Target, a bacterial HMA domain-containing protein: MSQTTTFGVDGMTCGHCVHAVTTELSALPGVTDVAVDLVVGGSSTVRVTSDAPLADDTVSEAVVEAGYAVTPRRSLL

Starting binder, an antibody Fv: VH: QVQLKESGPGLVAPSQSLSITCTVSGFSLTGYSFHWVRQPPGKGLEWLGMMYSARIDSYNSALKSRLSISKDNSKSQVFLKMNSLQTDDTAMYYCASHDKRGPGRLDYWGQGTSVTVSS VL: DIVMTQSPSSLAMSVGQKVTMNCKSSQSIYDEYSGNDFLAWYQQKPGQSPKLLIYFASNRASGVPDRFIGSGSGTDFTLTISSVEAEDLADYFCQQDDNFIYTFGGGTKVEIK

The two are predicted to dock like this:
């Protein structure tokens, strides 16, 4: 069953960022597509299509390997 | 303090392979990109290649068939291997790096290690 | 790979004079996503490793004196030393980054008369 996971990534500023994030996420088991909507100076939107649910830690580690960070979910309420 | 230190063989015979190690201290390899640059005596700088991550690397197109770059995160080491050396490969070899979020420049440089290719 | 051409290959100046050197890329090195030109300048004093002076064409690296001024965009870039000092005796290199492929210019040697 294919599913799409959407999250934000902080610190992306250029074409290198898009390439690096796409490469590291595409290497995760079961991932079939990665799309990045780059927003310089804000949180960029990343969409990952996969065969099974992706663990938050697995996604976060791939983004860190690319040199960036997943935008924290709001937790201050 | 961030430090890069190259170590290599010094003298290599023609047609043999070169192996150089860059030992990194003061930061984790994961957040940084690592580059190799050489400089023949009295000449300019020549970029050889880089390793951004295990999956992302690039090489000088003229030298690509003779080069490989690898790393060992647990040892904080980055490696250059170059095959089929000739006398014009004689140079100072530098390890250099930048933060992955600061692309397009080389913030940190090692002292370099001298390699002479001579029979 | 993008070719970086530096001029002049060498120059000699008196202390206090303005030094200007140029770097031209064979094609644009502008990154439209970030709005930056991926152009860096390095100083290499005799017997030393290169040292980063300027990144993104105009930003001084930490600890670099204000007399070092980077300018230009697209394909044409300039490094200026507004009032040269004796310690500025060095080779100067420009460098570009195009999608993880770097190239250096041939260098400009600055001598102090």
């Amino acid at each position: 069953m294919s599913q799409t996971t959407t999250f934000g990534v902080d610190g992306m500023t250029c074409g290198h960022c898009v390439h690096a994030v796409t490469t590291e996420l595409s290497a995760l088991p079961g991932v079939t597509d990665v799309a990045v909507d780059l927003v310089v100076g804000g949180s960029s939107t990343v969409r990952v299509t996969s065969d099974a649910p992706l663990a938050d830690d697995t996604v976060s580690e791939a983004v860190v390997e690319a040199g960036y960070a997943v935008t924290p979910r709001r937790s201050l309420l | 303090q961030v430090q890069l230190k190259e170590s290599g063989p010094g003298l290599v015979a023609p047609s043999q392979s070169l192996s150089i190690t860059c030992t990194v201290s003061g930061f984790s390899l994961t957040g940084y990109s690592f580059h190799w640059v050489r400089q023949p005596p009295g000449k300019g700088l020549e970029w050889l290649g880089m390793m951004y991550s295990a999956r992302i690397d690039s090489y000088n197109s003229a030298l690509k068939s003779r080069l490989s770059i690898s790393k060992d995160n647990s040892k904080s080491q980055v490696f250059l291997k170059m095959n089929s050396l000739q006398t014009d490969d004689t140079a100072m070899y530098y390890c250099a790096s930048h933060d992955k979020r600061g692309p397009g420049r080389l913030d940190y440089w090692g002292q370099g290690t001298s390699v002479t290719v001579s029979s | 790979d993008i070719v970086m051409t530096q001029s002049p290959s060498s120059l000699a100046m008196s202390v206090g004079q303005k030094v200007t050197m140029n770097c031209k890329s064979s094609q644009s090195i502008y990154d439209e996503y970030s709005g930056n030109d991926f152009l860096a300048w390095y100083q290499q004093k005799p017997g030393q490793s290169p040292k980063l002076l300027i990144y993104f064409a105009s930003n001084r690296a930490s600890g670099v004196p204000d007399r070092f001024i980077g300018s230009g965009s697209g394909t044409d870039f300039t490094l200026t030393i507004s009032s040269v000092e004796a310690e500025d005796l060095a080779d100067y290199f420009c460098q570009q980054d195009d999608n993880f492929i770097y190239t250096f210019g041939g260098g400009t040697k600055v001598e102090i008369k």

Binder residues carry H: or L: for the heavy or light chain and are numbered sequentially along each, not by an antibody scheme. Unprefixed residues belong to the target. All structures and outcomes here are computed, with each change's effect inferred from a predicted complex rather than measured.

The site spans two helices and neighboring loops. At the start, CDR-H2 lies along His19, Ala20, Thr23, Glu24 and Ala27 and reaches Glu65 and Ala66 on the other helix. CDR-H3 meets Glu65, Gly67 and Tyr68. CDR-L1 covers Thr13 to His16 and Leu38, while CDR-L3 faces His16 and His19. Each mutant is made from and compared with the reference, the best design so far.

H:Ile56Gln + L:Asp97Trp greatly reduces predicted binding. In the reference, H:Ile56 rests against His19, Ala20 and Thr23, and L:Asp97 hydrogen-bonds to His16. The mutant cannot be placed reliably, but glutamine may be too polar for that helix face, and tryptophan cannot accept a hydrogen bond as aspartate does.

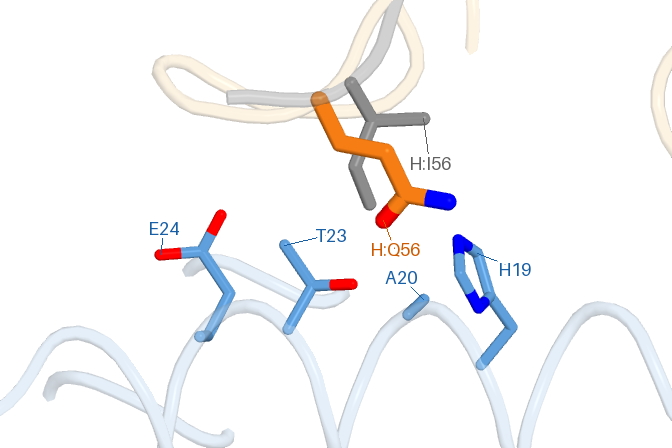
H:Ile56Gln beside His19, Ala20, Thr23 and Glu24, with the old side chain gray, the new one orange and target residues blue. Only one of the repeated predictions is pictured each time, with dashes for its possible hydrogen bonds; only those that persist from model to model count as bonds in the text.

With H:Tyr52Ser + L:Asn99Pro, computed binding goes down sharply. H:Tyr52 covers Ala20 and Ala66 and hydrogen-bonds to the Ala66 backbone, whereas L:Asn99 only grazes His16. The new contacts are uncertain, though serine is probably too short to fill the ring's place.

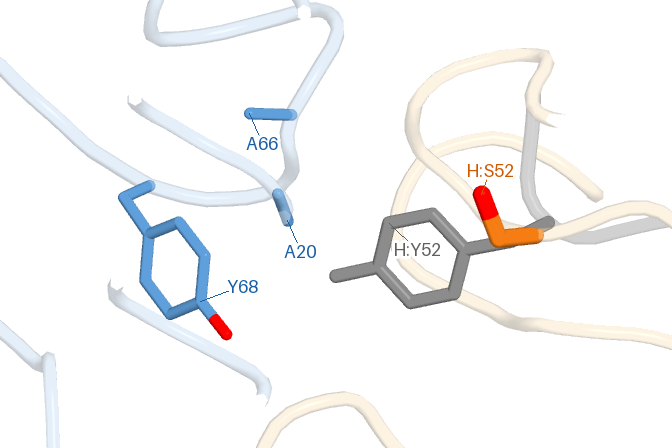
H:Tyr52Ser with Ala20, Ala66 and Tyr68.

H:Ser53His + H:Arg55Tyr is expected to hurt badly. It replaces both polar partners of Glu24, the hydrogen-bonding serine and the salt-bridging arginine. No dependable pose emerges, and the two rings may simply fit poorly there.

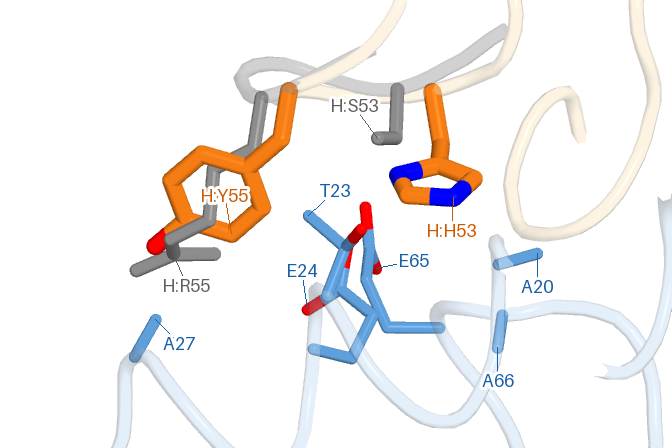
H:Ser53His + H:Arg55Tyr near Thr23, Glu24, Ala27 and Glu65.

H:Tyr52Lys + H:Arg55Pro is predicted to diminish binding severely. The resulting arrangement is unclear. Lysine would bring a charge to the nonpolar patch of Ala20 and Ala66, while proline gives up the Glu24 salt bridge and could distort CDR-H2.

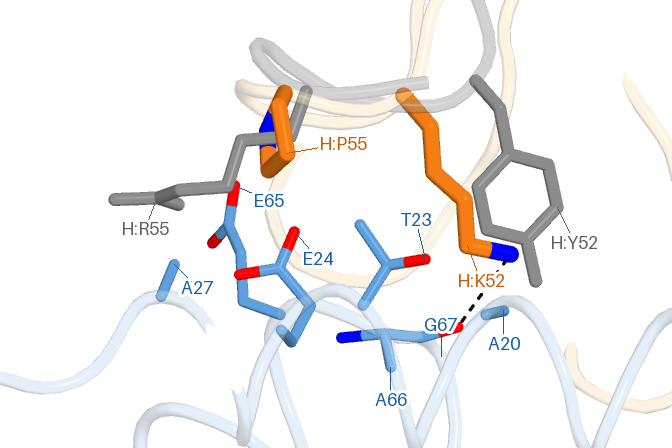
H:Tyr52Lys + H:Arg55Pro near Ala20, Glu24, Ala27 and Ala66.

For L:Tyr33Asp + L:Ser34Asp, predicted binding is reduced. L:Tyr33 lies over Cys14, Gly15 and Leu38, and L:Ser34 shares a backbone hydrogen bond with Thr13. The mutant's contacts are unresolved, but two short acids seem a poor substitute for an aromatic cover on this uncharged surface.

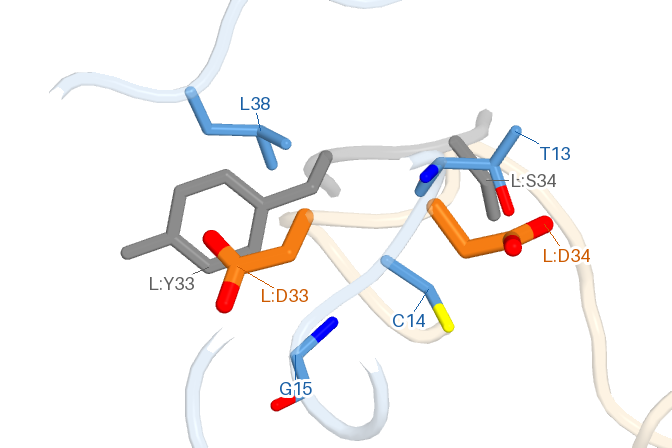
L:Tyr33Asp + L:Ser34Asp laid onto the reference pose, with Thr13, Cys14, Gly15 and Leu38.

H:Arg55Ile + H:Asp99Glu is expected to enhance affinity and becomes the reference. Arginine touches Thr23 and Ala27 and pairs with Glu24; isoleucine instead sits against Thr23 and Glu24, and H:Ile56 now reaches Glu24 too. Close packing may be worth more here than a salt bridge, which must compete with water. Neither acid at H:99 keeps a target contact, although an indirect contribution remains possible.

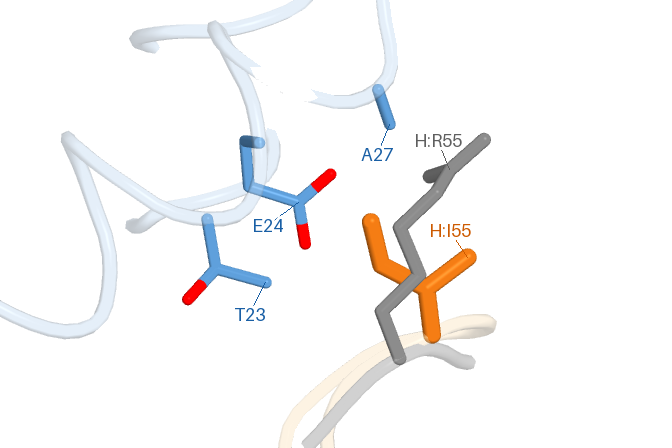
H:Arg55Ile with Thr23, Glu24 and Ala27.

With L:Glu32Lys + L:Asn99Leu, computed binding goes up, and both changes carry forward. Where asparagine only brushes His16 and His19, leucine packs against both, plausibly because it offers their rings more nonpolar surface. Position L:32 has no lasting contact before or after, so the contacts leave the role of its charge reversal open.

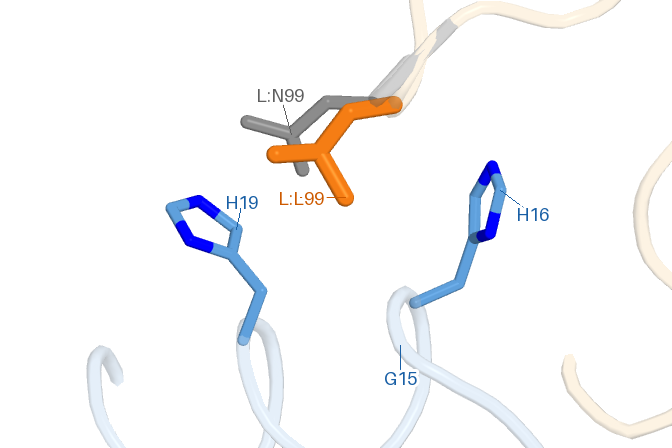
L:Asn99Leu with Gly15, His16 and His19.

L:Tyr33Arg + L:Leu99Tyr is expected to reduce affinity greatly. It removes the ring over Cys14, Gly15 and Leu38 along with the leucine against the histidines. With no trustworthy pose, a misplaced charge at L:33 and excess bulk at L:99 are only possible explanations.

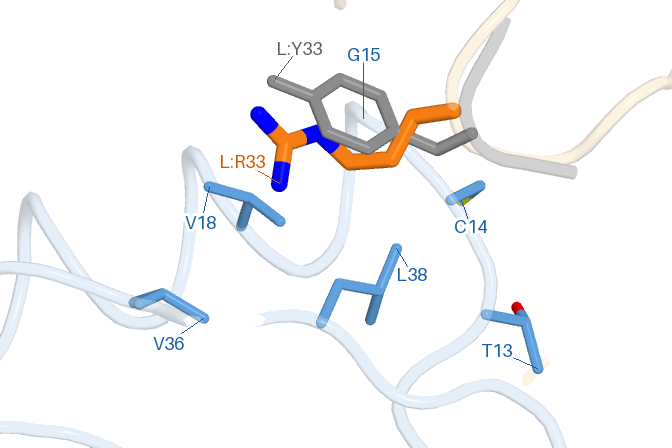
L:Tyr33Arg laid onto the reference pose, with Cys14, Gly15 and Leu38.

H:Ser53Met + H:Ile56Val sends computed binding far down. Methionine cannot reproduce the serine's hydrogen bond to Glu24 and needs more room beside Glu65. Valine trims a side chain that touches Ala20, Thr23 and Glu24. Where either new residue settles is uncertain.

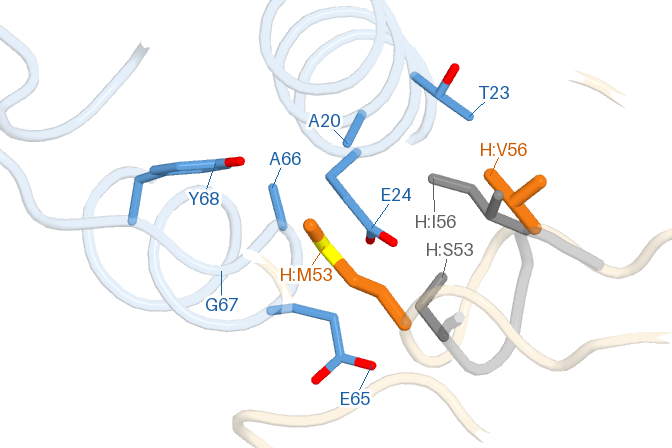
H:Ser53Met + H:Ile56Val laid onto the reference pose, with Ala20, Thr23, Glu24 and Glu65.

For H:Ser53Tyr + L:Phe100Arg, predicted binding is strongly reduced. The small partner of Glu24 again becomes bulky, and the phenyl ring against His16 and His19 becomes a flexible cation. Either could disrupt the interface, and the modelled complex is too uncertain to tell which.

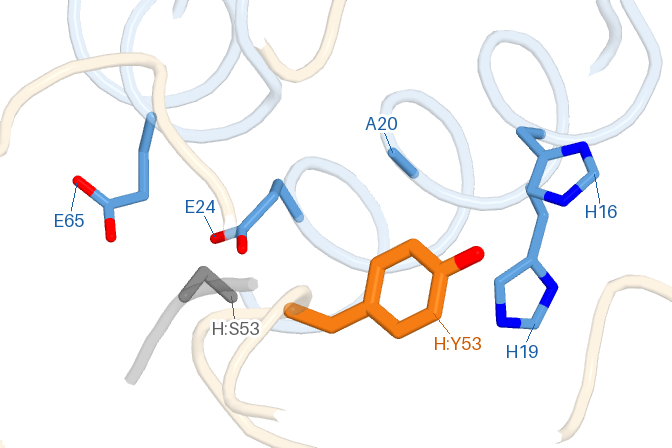
H:Ser53Tyr laid onto the reference pose, with Ala20, Glu24 and Glu65.

H:Lys100His + H:Pro103Thr is expected to hurt considerably. Histidine keeps the contact with Gly67 but loses lysine's hydrogen bond to the Glu65 backbone. Threonine touches His16 as proline does, and L:Leu99 gains a backbone hydrogen bond to His16. The cost may come from the lost Glu65 bond or from a looser CDR-H3 without its proline.

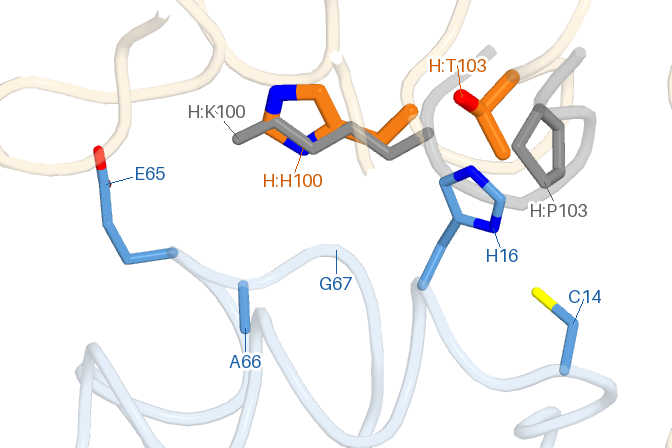
H:Lys100His + H:Pro103Thr near His16, Glu65 and Gly67.

H:Ile55Arg + L:Phe38Tyr is predicted to diminish binding. Arginine recovers the Glu24 salt bridge and the Ala27 contact but leaves Thr23. The tyrosine at L:38 stays on His16, yet both it and L:Ser34 lose Cys14. The salt bridge apparently does not make up for the packing lost in these two places.

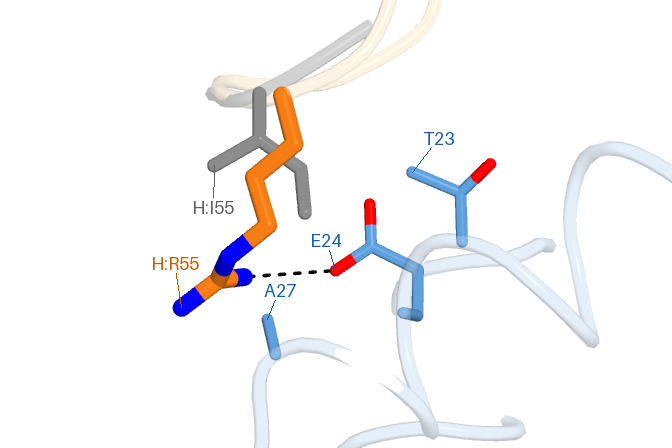
H:Ile55Arg with Thr23, Glu24 and Ala27.

With L:Tyr33Gly + L:Leu99Tyr, computed binding goes down steeply. Glycine leaves no side chain to cover Cys14, Gly15 and Leu38, and tyrosine may crowd His16 and His19. No reliable structure is available to separate these effects.

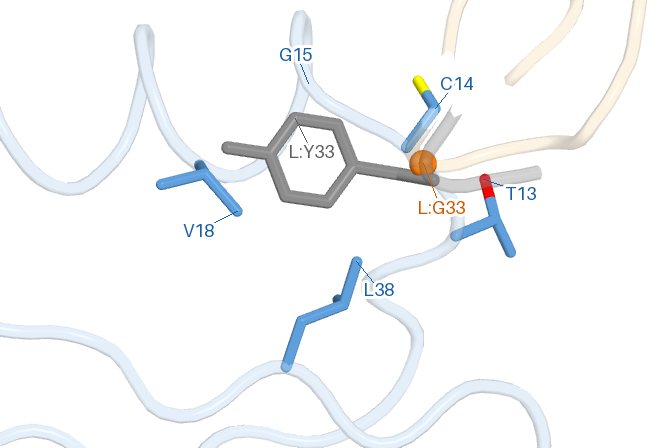
L:Tyr33Gly with Cys14, Gly15 and Leu38.

H:Tyr52Met + L:Asp97Tyr is expected to reduce affinity. Methionine merely skims His16, Ala20 and Ala66, without the bond to the Ala66 backbone. At L:97, tyrosine loses the hydrogen bond to His16 and hardly meets it. H:Lys100 gains a salt bridge with Glu65, seemingly too little to offset the two loosened contacts.

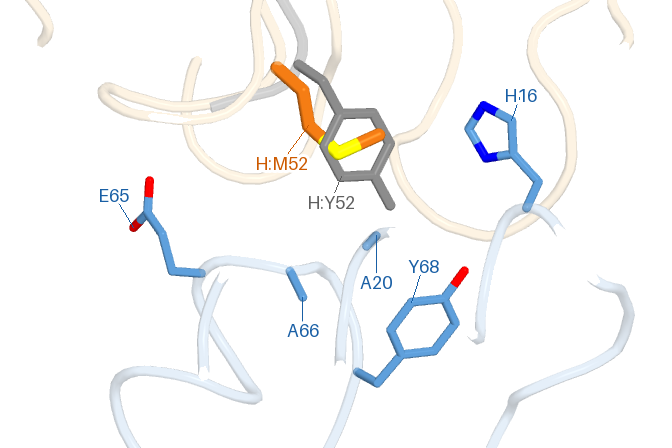
H:Tyr52Met with His16, Ala20, Glu65 and Ala66.

For H:Ile55Arg + L:Leu99Pro, predicted binding is reduced. Arginine again trades Thr23 for Ala27 and the Glu24 salt bridge, while proline keeps His16 but not His19. This fits a preference for isoleucine at H:55 and leucine at L:99, though neither is tested alone.

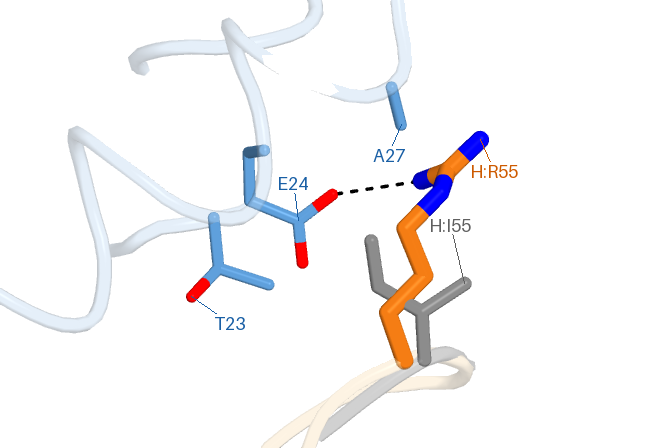
H:Ile55Arg beside Thr23, Glu24 and Ala27.

H:Tyr52Leu + L:Tyr102Phe is predicted to boost binding and becomes the reference. Leucine retains the packing against Ala66 but gives up Ala20 and the backbone hydrogen bond, so that bond appears dispensable. Neither ring at L:102 has a steady target contact. L:Leu99 gains a backbone hydrogen bond to His16, which may reflect a small shift in fit, but the contacts do not fully explain the gain.

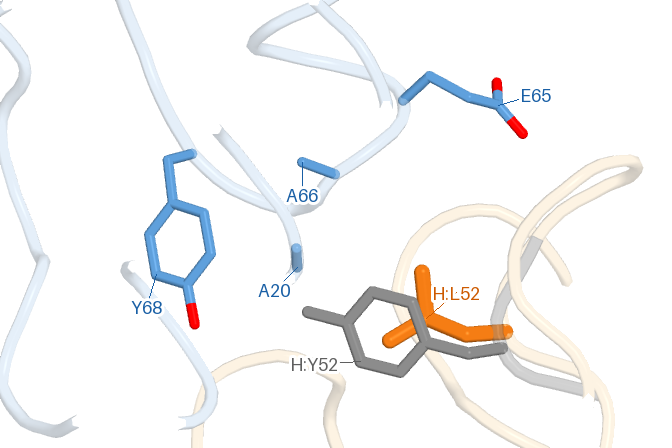
H:Tyr52Leu with Ala20, Glu65, Ala66 and Tyr68.

H:Ile56Val + L:Asp98Asn leaves predicted binding essentially unchanged, and the reference stays. Valine preserves the contacts with Ala20, Thr23 and Glu24, L:98 remains at the fringe of His16, and L:Leu99 adds a contact with Gly15. This tolerance suggests that methionine is the main problem in H:Ser53Met + H:Ile56Val, although the backgrounds differ.

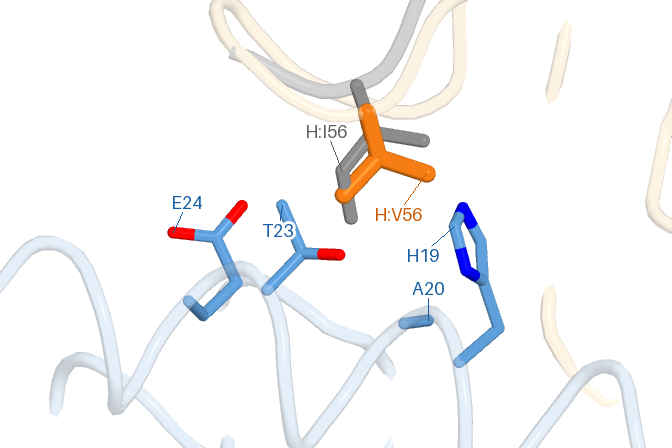
H:Ile56Val with His19, Ala20, Thr23 and Glu24.

With H:Ile55Leu + L:Phe100Leu, computed binding goes down by a wide margin. Leucine at H:55 keeps Glu24 but loses Thr23. Leucine at L:100 still touches His16 and adds a backbone hydrogen bond to it, but no longer reaches His19. Both positions remain hydrophobic, so side-chain shape probably matters at one or both.

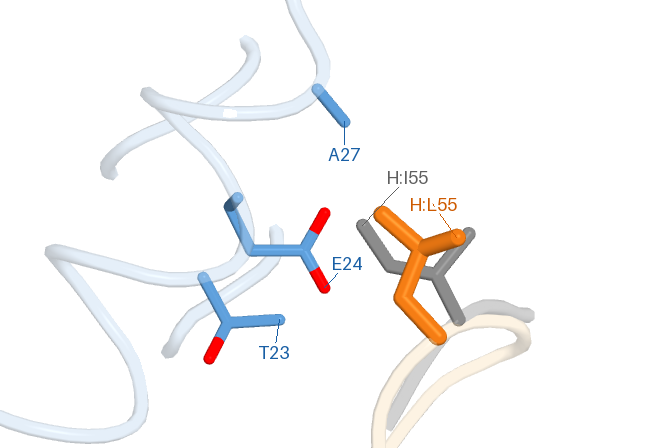
H:Ile55Leu with Thr23, Glu24 and Ala27.

The best design overall carries H:Tyr52Leu + H:Arg55Ile + H:Asp99Glu + L:Glu32Lys + L:Asn99Leu + L:Tyr102Phe. Its predicted binding is greatly improved over the start, and its interface is modelled with confidence.

Final binder: VH: QVQLKESGPGLVAPSQSLSITCTVSGFSLTGYSFHWVRQPPGKGLEWLGMMLSAIIDSYNSALKSRLSISKDNSKSQVFLKMNSLQTDDTAMYYCASHEKRGPGRLDYWGQGTSVTVSS VL: DIVMTQSPSSLAMSVGQKVTMNCKSSQSIYDKYSGNDFLAWYQQKPGQSPKLLIYFASNRASGVPDRFIGSGSGTDFTLTISSVEAEDLADYFCQQDDLFIFTFGGGTKVEIK

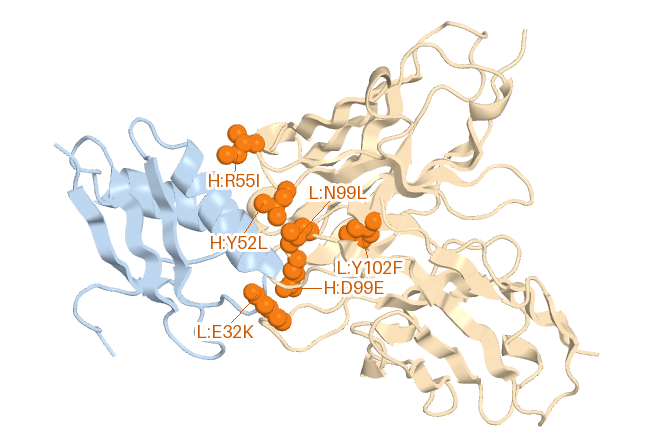
The whole final complex, with the target pale blue, the binder pale orange and side chains that differ from the start as orange spheres.

Against this target, the predictions favor well-fitted nonpolar side chains around a few hydrogen bonds, with the caution that every preference is inferred from paired changes. In CDR-H2, that means leucine at H:52 against Ala66, isoleucine at H:55 against Thr23 and Glu24, and isoleucine or valine at H:56. A small hydrogen-bonding serine suits H:53 beside Glu24. In CDR-H3, the favored design has H:Lys100 bonding to the Glu65 backbone and H:Pro103 against His16. H:Arg101, never varied, bonds to the Gly67 backbone and lies against Tyr68.

On the light chain, the predictions favor surrounding His16 with a short hydrogen-bonding acid at L:97, leucine at L:99, and phenylalanines at L:38 and L:100 that also reach Cys14 and His19, respectively. The aromatic ring of L:Tyr33 suits the patch of Cys14, Gly15 and Leu38. They argue against bulky residues at H:53 or L:97, serine or lysine at H:52, charge or glycine at L:33, losing the ring at L:100, and giving up packing against Thr23 for a salt bridge with Glu24.